Q: How can a binder grip a site that combines greasy helix side chains, charged residues and a strand with backbone groups to pair? That is the problem posed by this bacterial DUF5615 domain-containing protein.

The target sequence is: MKFIVDAQLPPALAEWLGGQGHDAVHAMNSVGVHAPDSAVWDAAKREDRVIVTKDRDFAVWASARRAGPQVVWLRLGNATTHSLLAWLEPRWPSILALLLEETRLVEVRA

The starting nanobody is: QVQLQESGGGLVQPGGSLRLSCAASGFTFSKYLMSWVRQAPGEGREWVSDILSDGSYAFYADSVKGRFTIARDNVKNTLYLLMDSLKSDDTAVYYCARRNKYTVTFDESGYHWGQGTQVTVSS

Folding the sequences together gives this model.
Amino acid sequence: MKFIVDAQLPPALAEWLGGQGHDAVHAMNSVGVHAPDSAVWDAAKREDRVIVTKDRDFAVWASARRAGPQVVWLRLGNATTHSLLAWLEPRWPSILALLLEETRLVEVRA
Amino acid sequence: QVQLQESGGGLVQPGGSLRLSCAASGFTFSKYLMSWVRQAPGEGREWVSDILSDGSYAFYADSVKGRFTIARDNVKNTLYLLMDSLKSDDTAVYYCARRNKYTVTFDESGYHWGQGTQVTVSS
């Protein structure tokens, strides 16, 4: 699948997704780290990418809008990159299953 | 209202096979992703497998890949787990679970659970 990782998340997450066989980009290598959320949304829509984010605003947009990219909303507090990936790895099969169900918003809770 | 009833558990020797079934009622079975989750004695619950609502794709934990097969019959509203090459480490209560459509969480709040069926693999 194709992903864009929001600037608030570490670039290592995009690398980790690549290691899982996905086409993942970090926002710094797409729209830039200072781009507004609308630019990330629009890029994801144009490129048919799932947005991976910690930002509630993308979750609200995914729920409210008829069309647009799928969103994976990580409800994890501040964590080191290692802690984030260790938390995500066992959850990833379930996240991917919901994305293949064409779920617009996948909320991932701690 | 939502009811999930597992069956097919039992005692089996290592290398043996079992087929678990789960009868579902009280909801539109064909609209939901379904899961098998197991709990060994003294352990937390461990995700085993997911199957998409239309049965088109399935996911497995690394510990069971190649040995277990999840299947569903959307006409009979039944979920299955076919378990081959069973090991003592597979000893657990196996739960049929309906996953929340929108949320991944691994606590009990993310699922509707069945009663469970005991699988015991004993040498």

A: It has to cover nonpolar surface without leaving buried polar groups unpartnered. All structures here, and all gains or losses in affinity, are computed estimates rather than measurements. Numbering runs sequentially along each chain, not by an antibody scheme. I mark target residues as such; all others are the nanobody's.

Q: What does Leu33→Ala/Lys101→Met do to the starting design?

A: Leu33 in CDR1 rests against target Ala97 and Glu101, while Lys101 in CDR3 only grazes target Leu98 and Thr103. The pair is predicted to be very harmful, and no reliable binding pose emerges. Alanine may leave a gap over the helix, but the two effects cannot be separated.

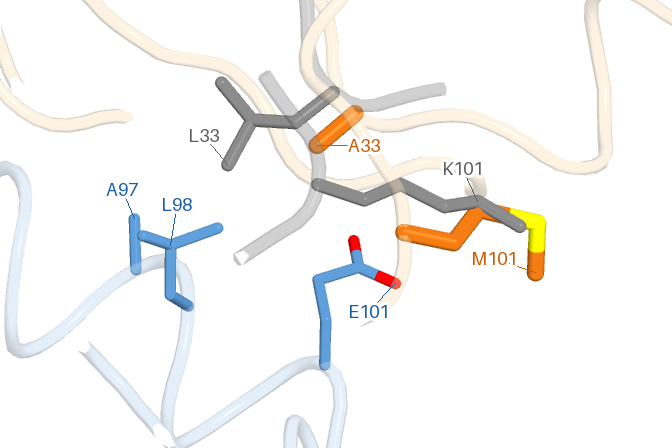
Leu33→Ala/Lys101→Met near target Ala97, Leu98 and Glu101, with old side chains gray, new ones orange and target residues blue. In every panel, a dashed line is a polar contact in that particular model; only those that persist from model to model count as bonds in the text.

Q: And Leu52→Phe?

A: Leu52 in CDR2 nestles among target Ala97, Leu100 and Glu101. Predicted affinity decreases sharply, and the nanobody cannot be placed with confidence. Both side chains are hydrophobic, so the likely trouble is shape: a rigid ring may not fit where leucine does.

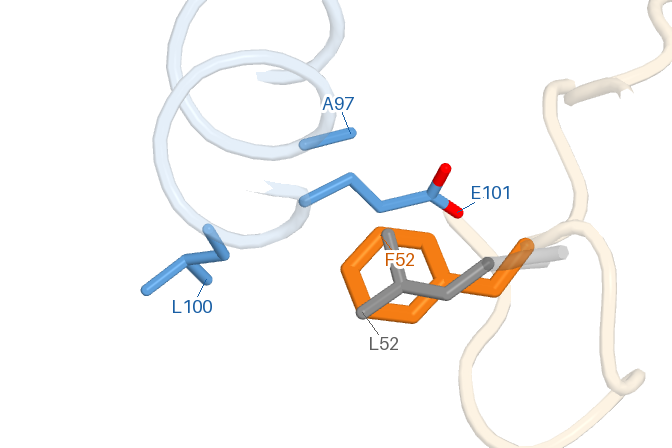
Leu52→Phe beside target Ala97, Leu100 and Glu101.

Q: What about Ser53→Val/Tyr102→Ile?

A: Ser53 in CDR2 hydrogen-bonds to target Glu101 through both backbone and side chain, and Tyr102 in CDR3 pairs its backbone with that of target Glu107. The combination is predicted to be strongly deleterious, leaving the pose uncertain. Valine has no hydroxyl to offer the carboxylate, a plausible cost, though Ile102 may contribute.

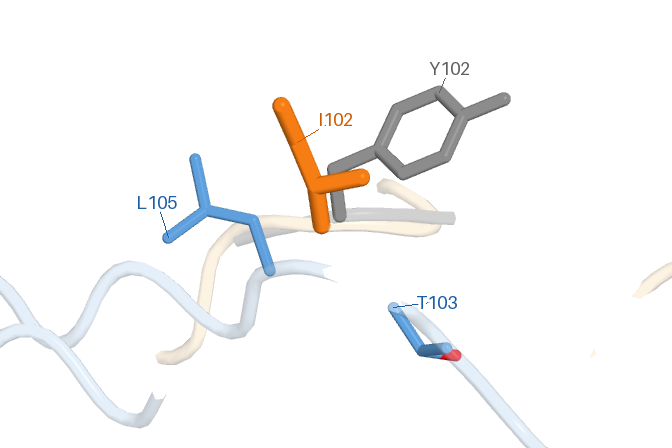
Tyr102→Ile near target Thr103 and Leu105.

Q: How does Leu52→Asp/Thr103→Ile fare?

A: Leu52 covers the helix around target Leu100, and Thr103 in CDR3 leans on target Arg109. Predicted affinity decreases greatly, with no dependable pose. Aspartate would put a negative charge on nonpolar surface beside target Glu101, which could mask whatever the isoleucine does.

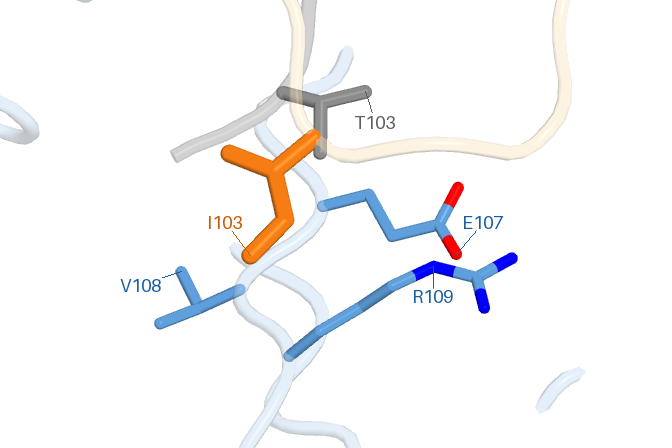
Thr103→Ile near target Glu107, Val108 and Arg109.

Q: What happens with Phe59→Trp?

A: Phe59 in CDR2 lies across target Leu96, Ala97 and Leu100. The edit is predicted to be very harmful. No convincing complex forms in the model, perhaps because the larger indole cannot lie against this part of the helix.

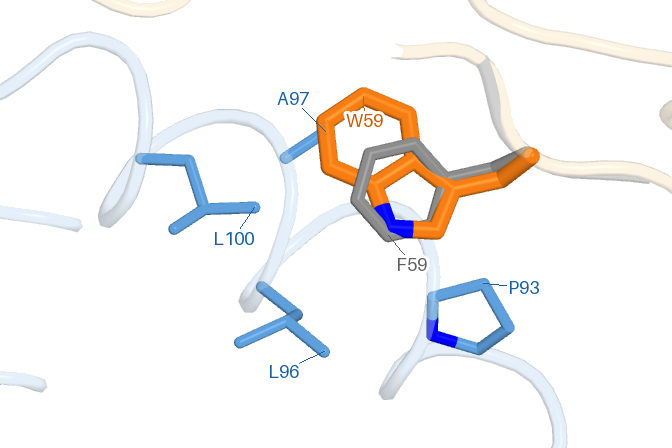
Phe59→Trp, laid onto the earlier design's pose, with target Pro93, Leu96, Ala97 and Leu100.

Q: And Val104→Tyr?

A: Val104 in CDR3 touches target Ser94, Ile95 and Val108, and its backbone pairs with target Glu107 and Arg109. Predicted affinity increases, and this variant replaces the start as the working design.

The pose shifts: Tyr104 lies on target Leu98 and pairs with the backbone of target Leu105 and Glu107. Leu33, Trp47 and Asp50 gain packing against target Leu98, Ser94 and Ala97, respectively. Meanwhile Tyr102 loses its bond to target Glu107, Thr103 leaves target Arg109, and Phe106 leaves target Pro90. The benefit may come from this new alignment along the strand more than from the ring itself.

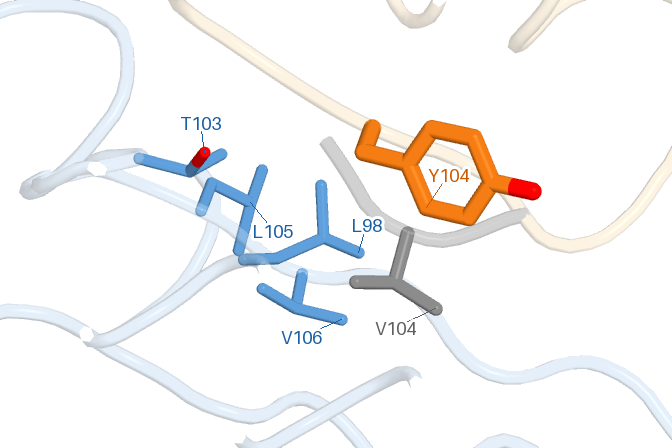
Val104→Tyr, with the old binder laid onto the new pose, near target Leu98, Thr103, Leu105 and Val106.

Q: From there, what does Tyr102→Trp/Asp107→Glu do?

A: Tyr102 now bonds to the backbone of target Arg104 and Leu105, and Asp107 in CDR3 forms a salt bridge with target Arg109. The pair is predicted to be highly deleterious, with no trustworthy pose. Each edit keeps its chemical class, so added bulk or reach may be responsible.

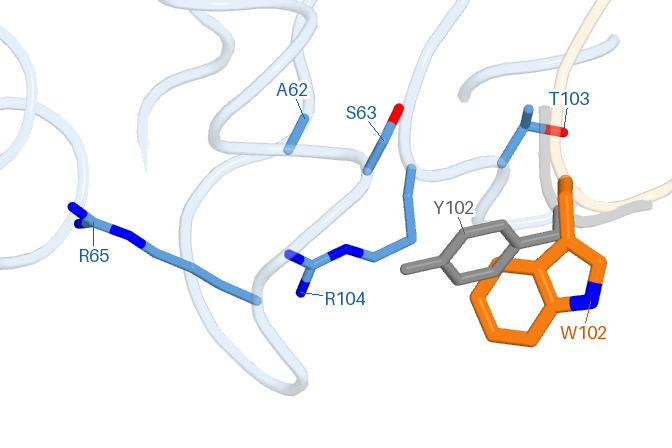
Tyr102→Trp near target Ser63, Arg65, Thr103 and Arg104.

Q: What about Thr103→Asp?

A: In the working design, Thr103 sits against target Leu105. Predicted affinity decreases steeply, and the binding geometry is unresolved. A carboxylate is costly to strip of water, and a leucine neighbor probably offers nothing in return.

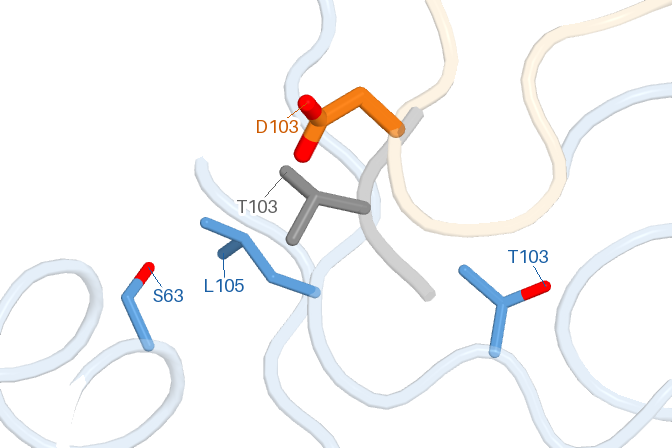
Thr103→Asp beside target Ser63, Thr103 and Leu105.

Q: And Tyr102→Asp?

A: Tyr102 supplies those backbone bonds to target Arg104 and Leu105. The edit is predicted to be harmful. Asp102 merely brushes target Thr103, Leu105 and Glu107. Tyr104 gains contact with target Ser94, but its bond to target Leu105 goes, as does the packing of Thr103 on that leucine and of Asp50 on target Ala97. Looser strand pairing may explain the loss.

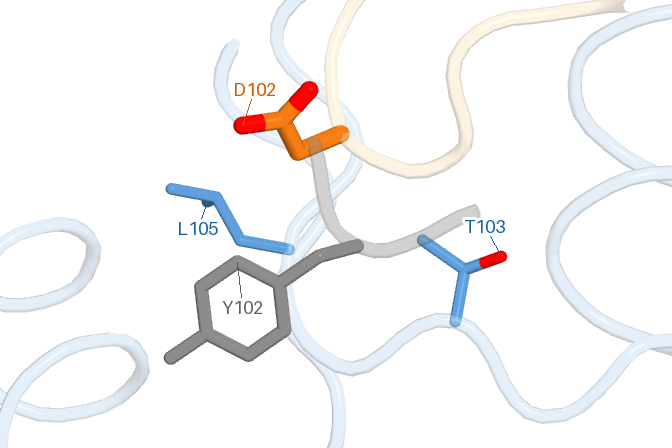
Tyr102→Asp, with the old binder laid onto the new pose, near target Thr103 and Leu105.

Q: How about Tyr57→Arg/Tyr102→Asp?

A: Tyr57 in CDR2 has no lasting target contact in this pose, while Tyr102 pairs with target Arg104 and Leu105. Together the edits are predicted to be beneficial, and both enter the working design. Arg57 reaches target Leu100, Tyr104 adds contact with target Val106, and Asp102 only skims the target. Since Asp102 alone is unfavorable, the credit appears to belong to arginine, whose flexible hydrocarbon stem can lie against a leucine.

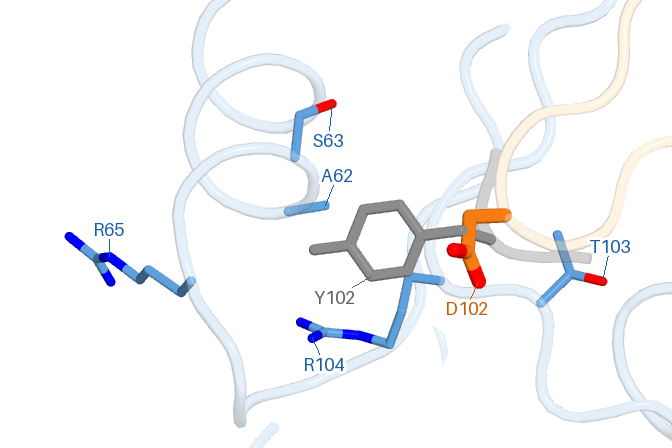
Tyr102→Asp near target Ser63, Arg65, Thr103 and Arg104.

Q: What does Leu52→His/Ser53→Arg do?

A: Leu52 still contacts target Ala97, Leu100 and Glu101, and Ser53 hydrogen-bonds to that glutamate. Predicted affinity decreases markedly, and no pose is credible. Arginine might seem a natural partner for glutamate, but it may be too long here, and histidine is a more polar cover for the helix.

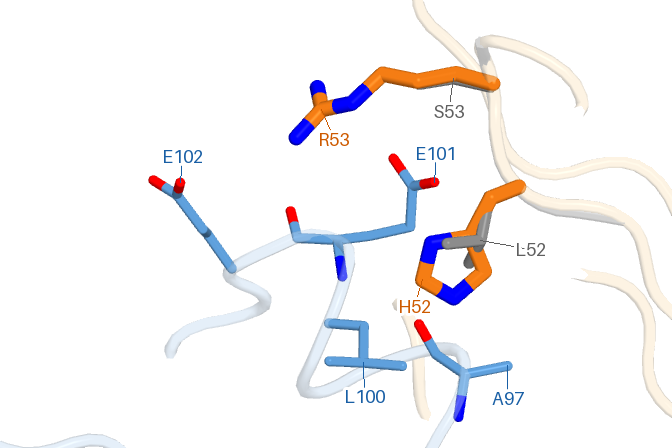
Leu52→His/Ser53→Arg, laid onto the earlier design's pose, with target Ala97, Leu100, Glu101 and Glu102.

Q: And Tyr104→Val/Phe106→Leu?

A: Tyr104 touches target Leu98 and Val106 while pairing with the strand, and Phe106 in CDR3 contacts target Arg91 and Val108. Predicted affinity increases greatly, so the working design takes both edits.

Val104 keeps the shifted backbone bonds to target Leu105 and Glu107 and touches target Leu98 and Thr103. Leu106 settles among target Arg91, Ser94, Ile95 and Val108, adding a backbone bond to target Glu107. Asp102 now pairs with target Arg104 and Leu105, and Trp47 trades packing for a hydrogen bond to target Ser94. Smaller side chains may let CDR3 seat more closely, though neither edit is isolated.

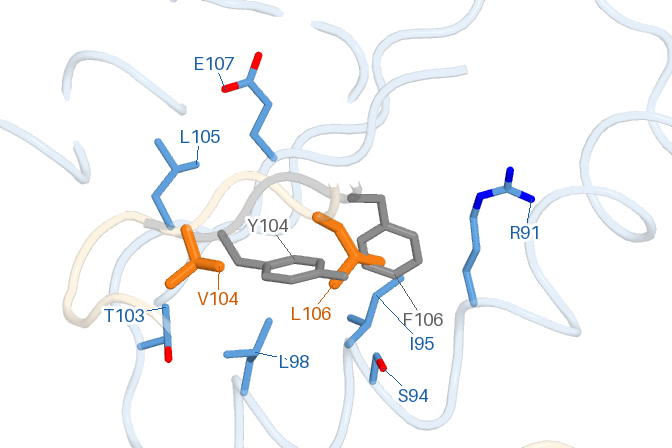
Tyr104→Val/Phe106→Leu among target Arg91, Ser94, Ile95, Leu98, Leu105 and Glu107.

Q: What happens with Arg57→Phe?

A: Arg57 lies against target Leu100. The edit is predicted to be deleterious. Phe57 finds no consistent contact, like tyrosine in the shifted pose, which suggests that flexible reach matters more here than hydrophobicity.

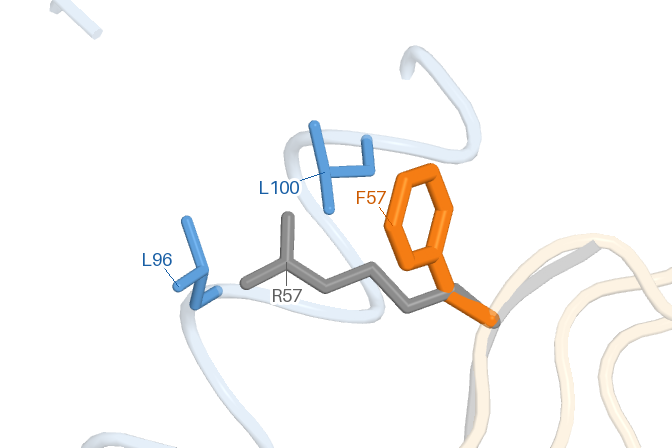
Arg57→Phe near target Leu96 and Leu100.

Q: And Thr103→Ile by itself?

A: Thr103 touches target Leu105. This edit is predicted to be helpful and joins the working design. Ile103 keeps that contact and also reaches target Ser63. Isoleucine retains threonine's branching but is larger and nonpolar, which probably suits the neighboring leucine.

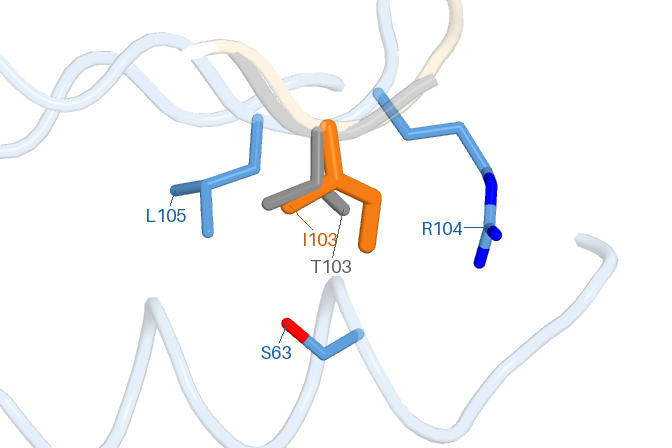
Thr103→Ile beside target Ser63, Arg104 and Leu105.

Q: What about Ser53→Tyr/Val104→Ile?

A: Ser53 holds target Glu101, while Val104 pairs with the strand and touches target Leu98 and Thr103. The pair is predicted to be severely harmful, with no clear pose. Both residues grow, so crowding is plausible, and tyrosine's hydroxyl probably sits too far out to replace serine's.

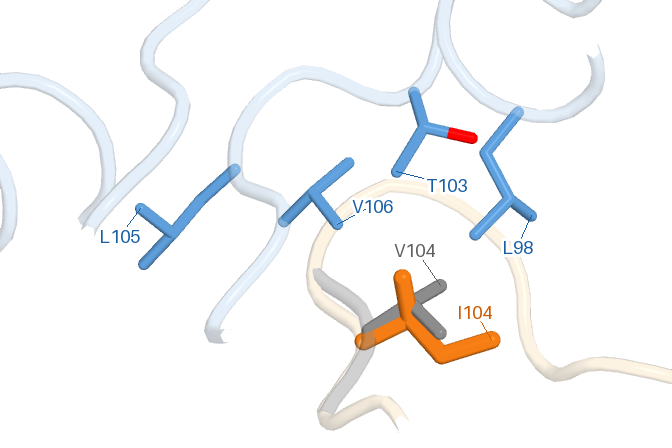
Val104→Ile near target Leu98, Thr103, Leu105 and Val106.

Q: How does Asp50→Thr/Ile103→Met fare?

A: Asp50 in CDR2 hydrogen-bonds to target Ser94, and Ile103 contacts target Ser63 and Leu105. Predicted affinity decreases sharply. Thr50 loses the bond and only grazes target Ala97, whereas Met103 keeps isoleucine's partners. The missing bond is the likelier cause, but methionine is not cleared.

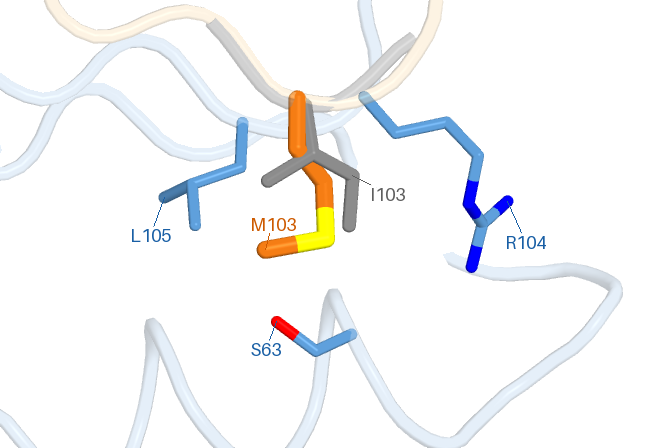
Ile103→Met beside target Ser63, Arg104 and Leu105.

Q: And Asp102→His/Ile103→Thr?

A: Besides its backbone bonds, Asp102 now packs against target Arg104 and forms a salt bridge with it. Ile103 spans target Ser63 and Leu105. The edits are predicted to be strongly deleterious. His102 keeps the backbone bonds but loses the bridge and packing, and Thr103 no longer reaches target Ser63. Both losses probably contribute.

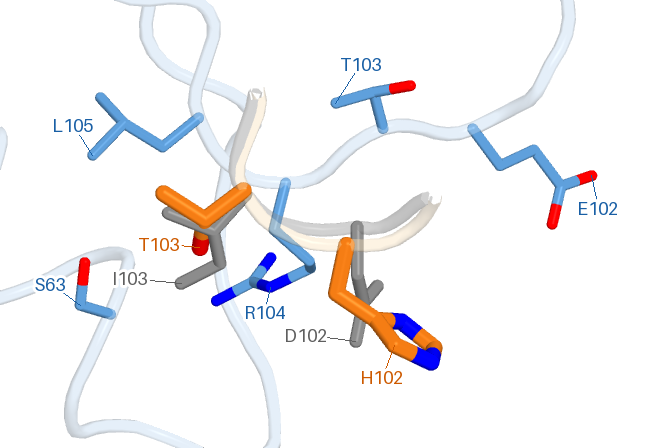
Asp102→His/Ile103→Thr near target Ser63, Arg104 and Leu105.

Q: What does Arg99→Asp/Val104→Tyr do?

A: Arg99 in CDR3 and Val104 both press on target Leu98. Predicted affinity decreases greatly, and the complex has no reliable arrangement. Aspartate lacks arginine's long stem for covering leucine. Tyr104 is favorable in an earlier setting, so either Asp99 is responsible or the ring no longer fits the altered loop, or both.

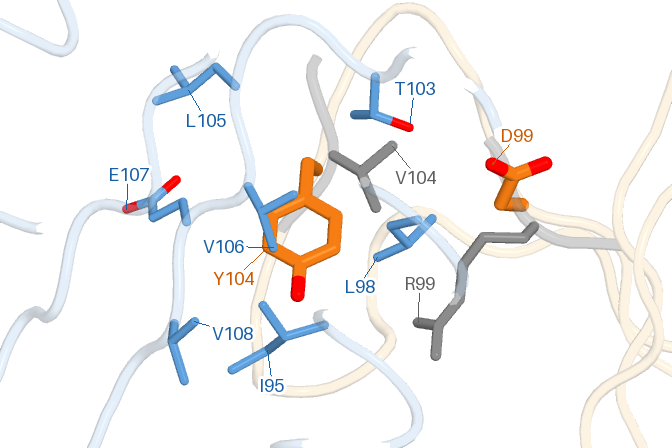
Arg99→Asp/Val104→Tyr, laid onto the earlier design's pose, with target Ile95, Leu98, Leu105 and Glu107.

Q: And Ile103→Lys/Val104→His?

A: Ile103 touches target Ser63 and Leu105, and Val104 touches target Leu98 and Thr103. The pair is predicted to be very harmful. Both leucine contacts and the backbone bonds at 104 survive, but contact with target Ser63 and Thr103 goes. Trp47 also loses its bond to target Ser94, and Leu106 leaves target Arg91. Larger, more polar side chains may unseat the loop.

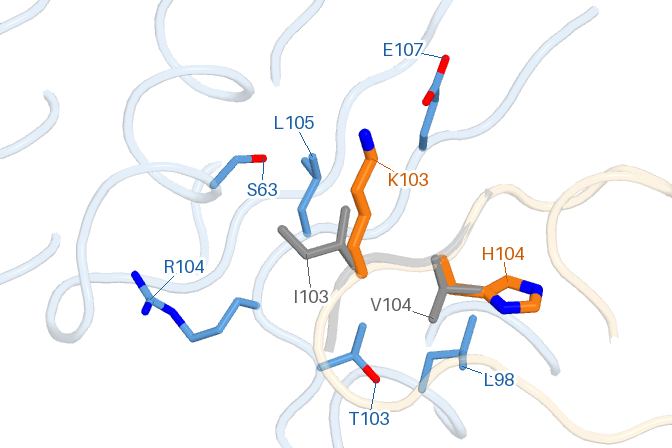
Ile103→Lys/Val104→His near target Ser63, Leu98, Thr103 and Leu105.

Q: Which design ranks highest overall?

A: The one carrying Tyr57→Arg/Tyr102→Asp/Thr103→Ile/Phe106→Leu, with position 104 back at valine. Its predicted affinity is far above that of the start, and its interface is modelled with confidence.

Its sequence is: QVQLQESGGGLVQPGGSLRLSCAASGFTFSKYLMSWVRQAPGEGREWVSDILSDGSRAFYADSVKGRFTIARDNVKNTLYLLMDSLKSDDTAVYYCARRNKDIVTLDESGYHWGQGTQVTVSS

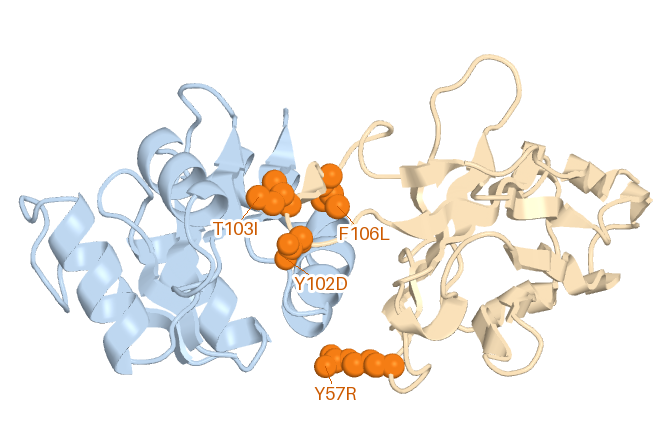
The whole final complex, with the target pale blue, the binder pale orange and side chains that differ from the start as orange spheres.

Q: So what does this target want from a binder?

A: On the helix, the predictions favor Leu33, Leu52 and Phe59 as nonpolar cover around target Ala97, with flexible Arg57 reaching target Leu100 and Arg99 lying on target Leu98. They keep hydrogen bonds from Trp47 and Asp50 to target Ser94, and from small Ser53 to target Glu101.

Along the strand, they favor a CDR3 that pairs backbone to backbone and carries branched aliphatic residues: Ile103, Val104 and Leu106. Asp102 and Asp107 flank these and meet target Arg104 and Arg109, although Asp102 forms its bridge only once its neighbors have changed.

They disfavor a ring at 52, a larger ring at 59, phenylalanine at 57 and aspartate at 103. Less certainly, because the evidence comes from paired edits, they disfavor bulk at 53, polar replacements at 52, lysine at 103, and giving up Leu33, Asp50 or Arg99.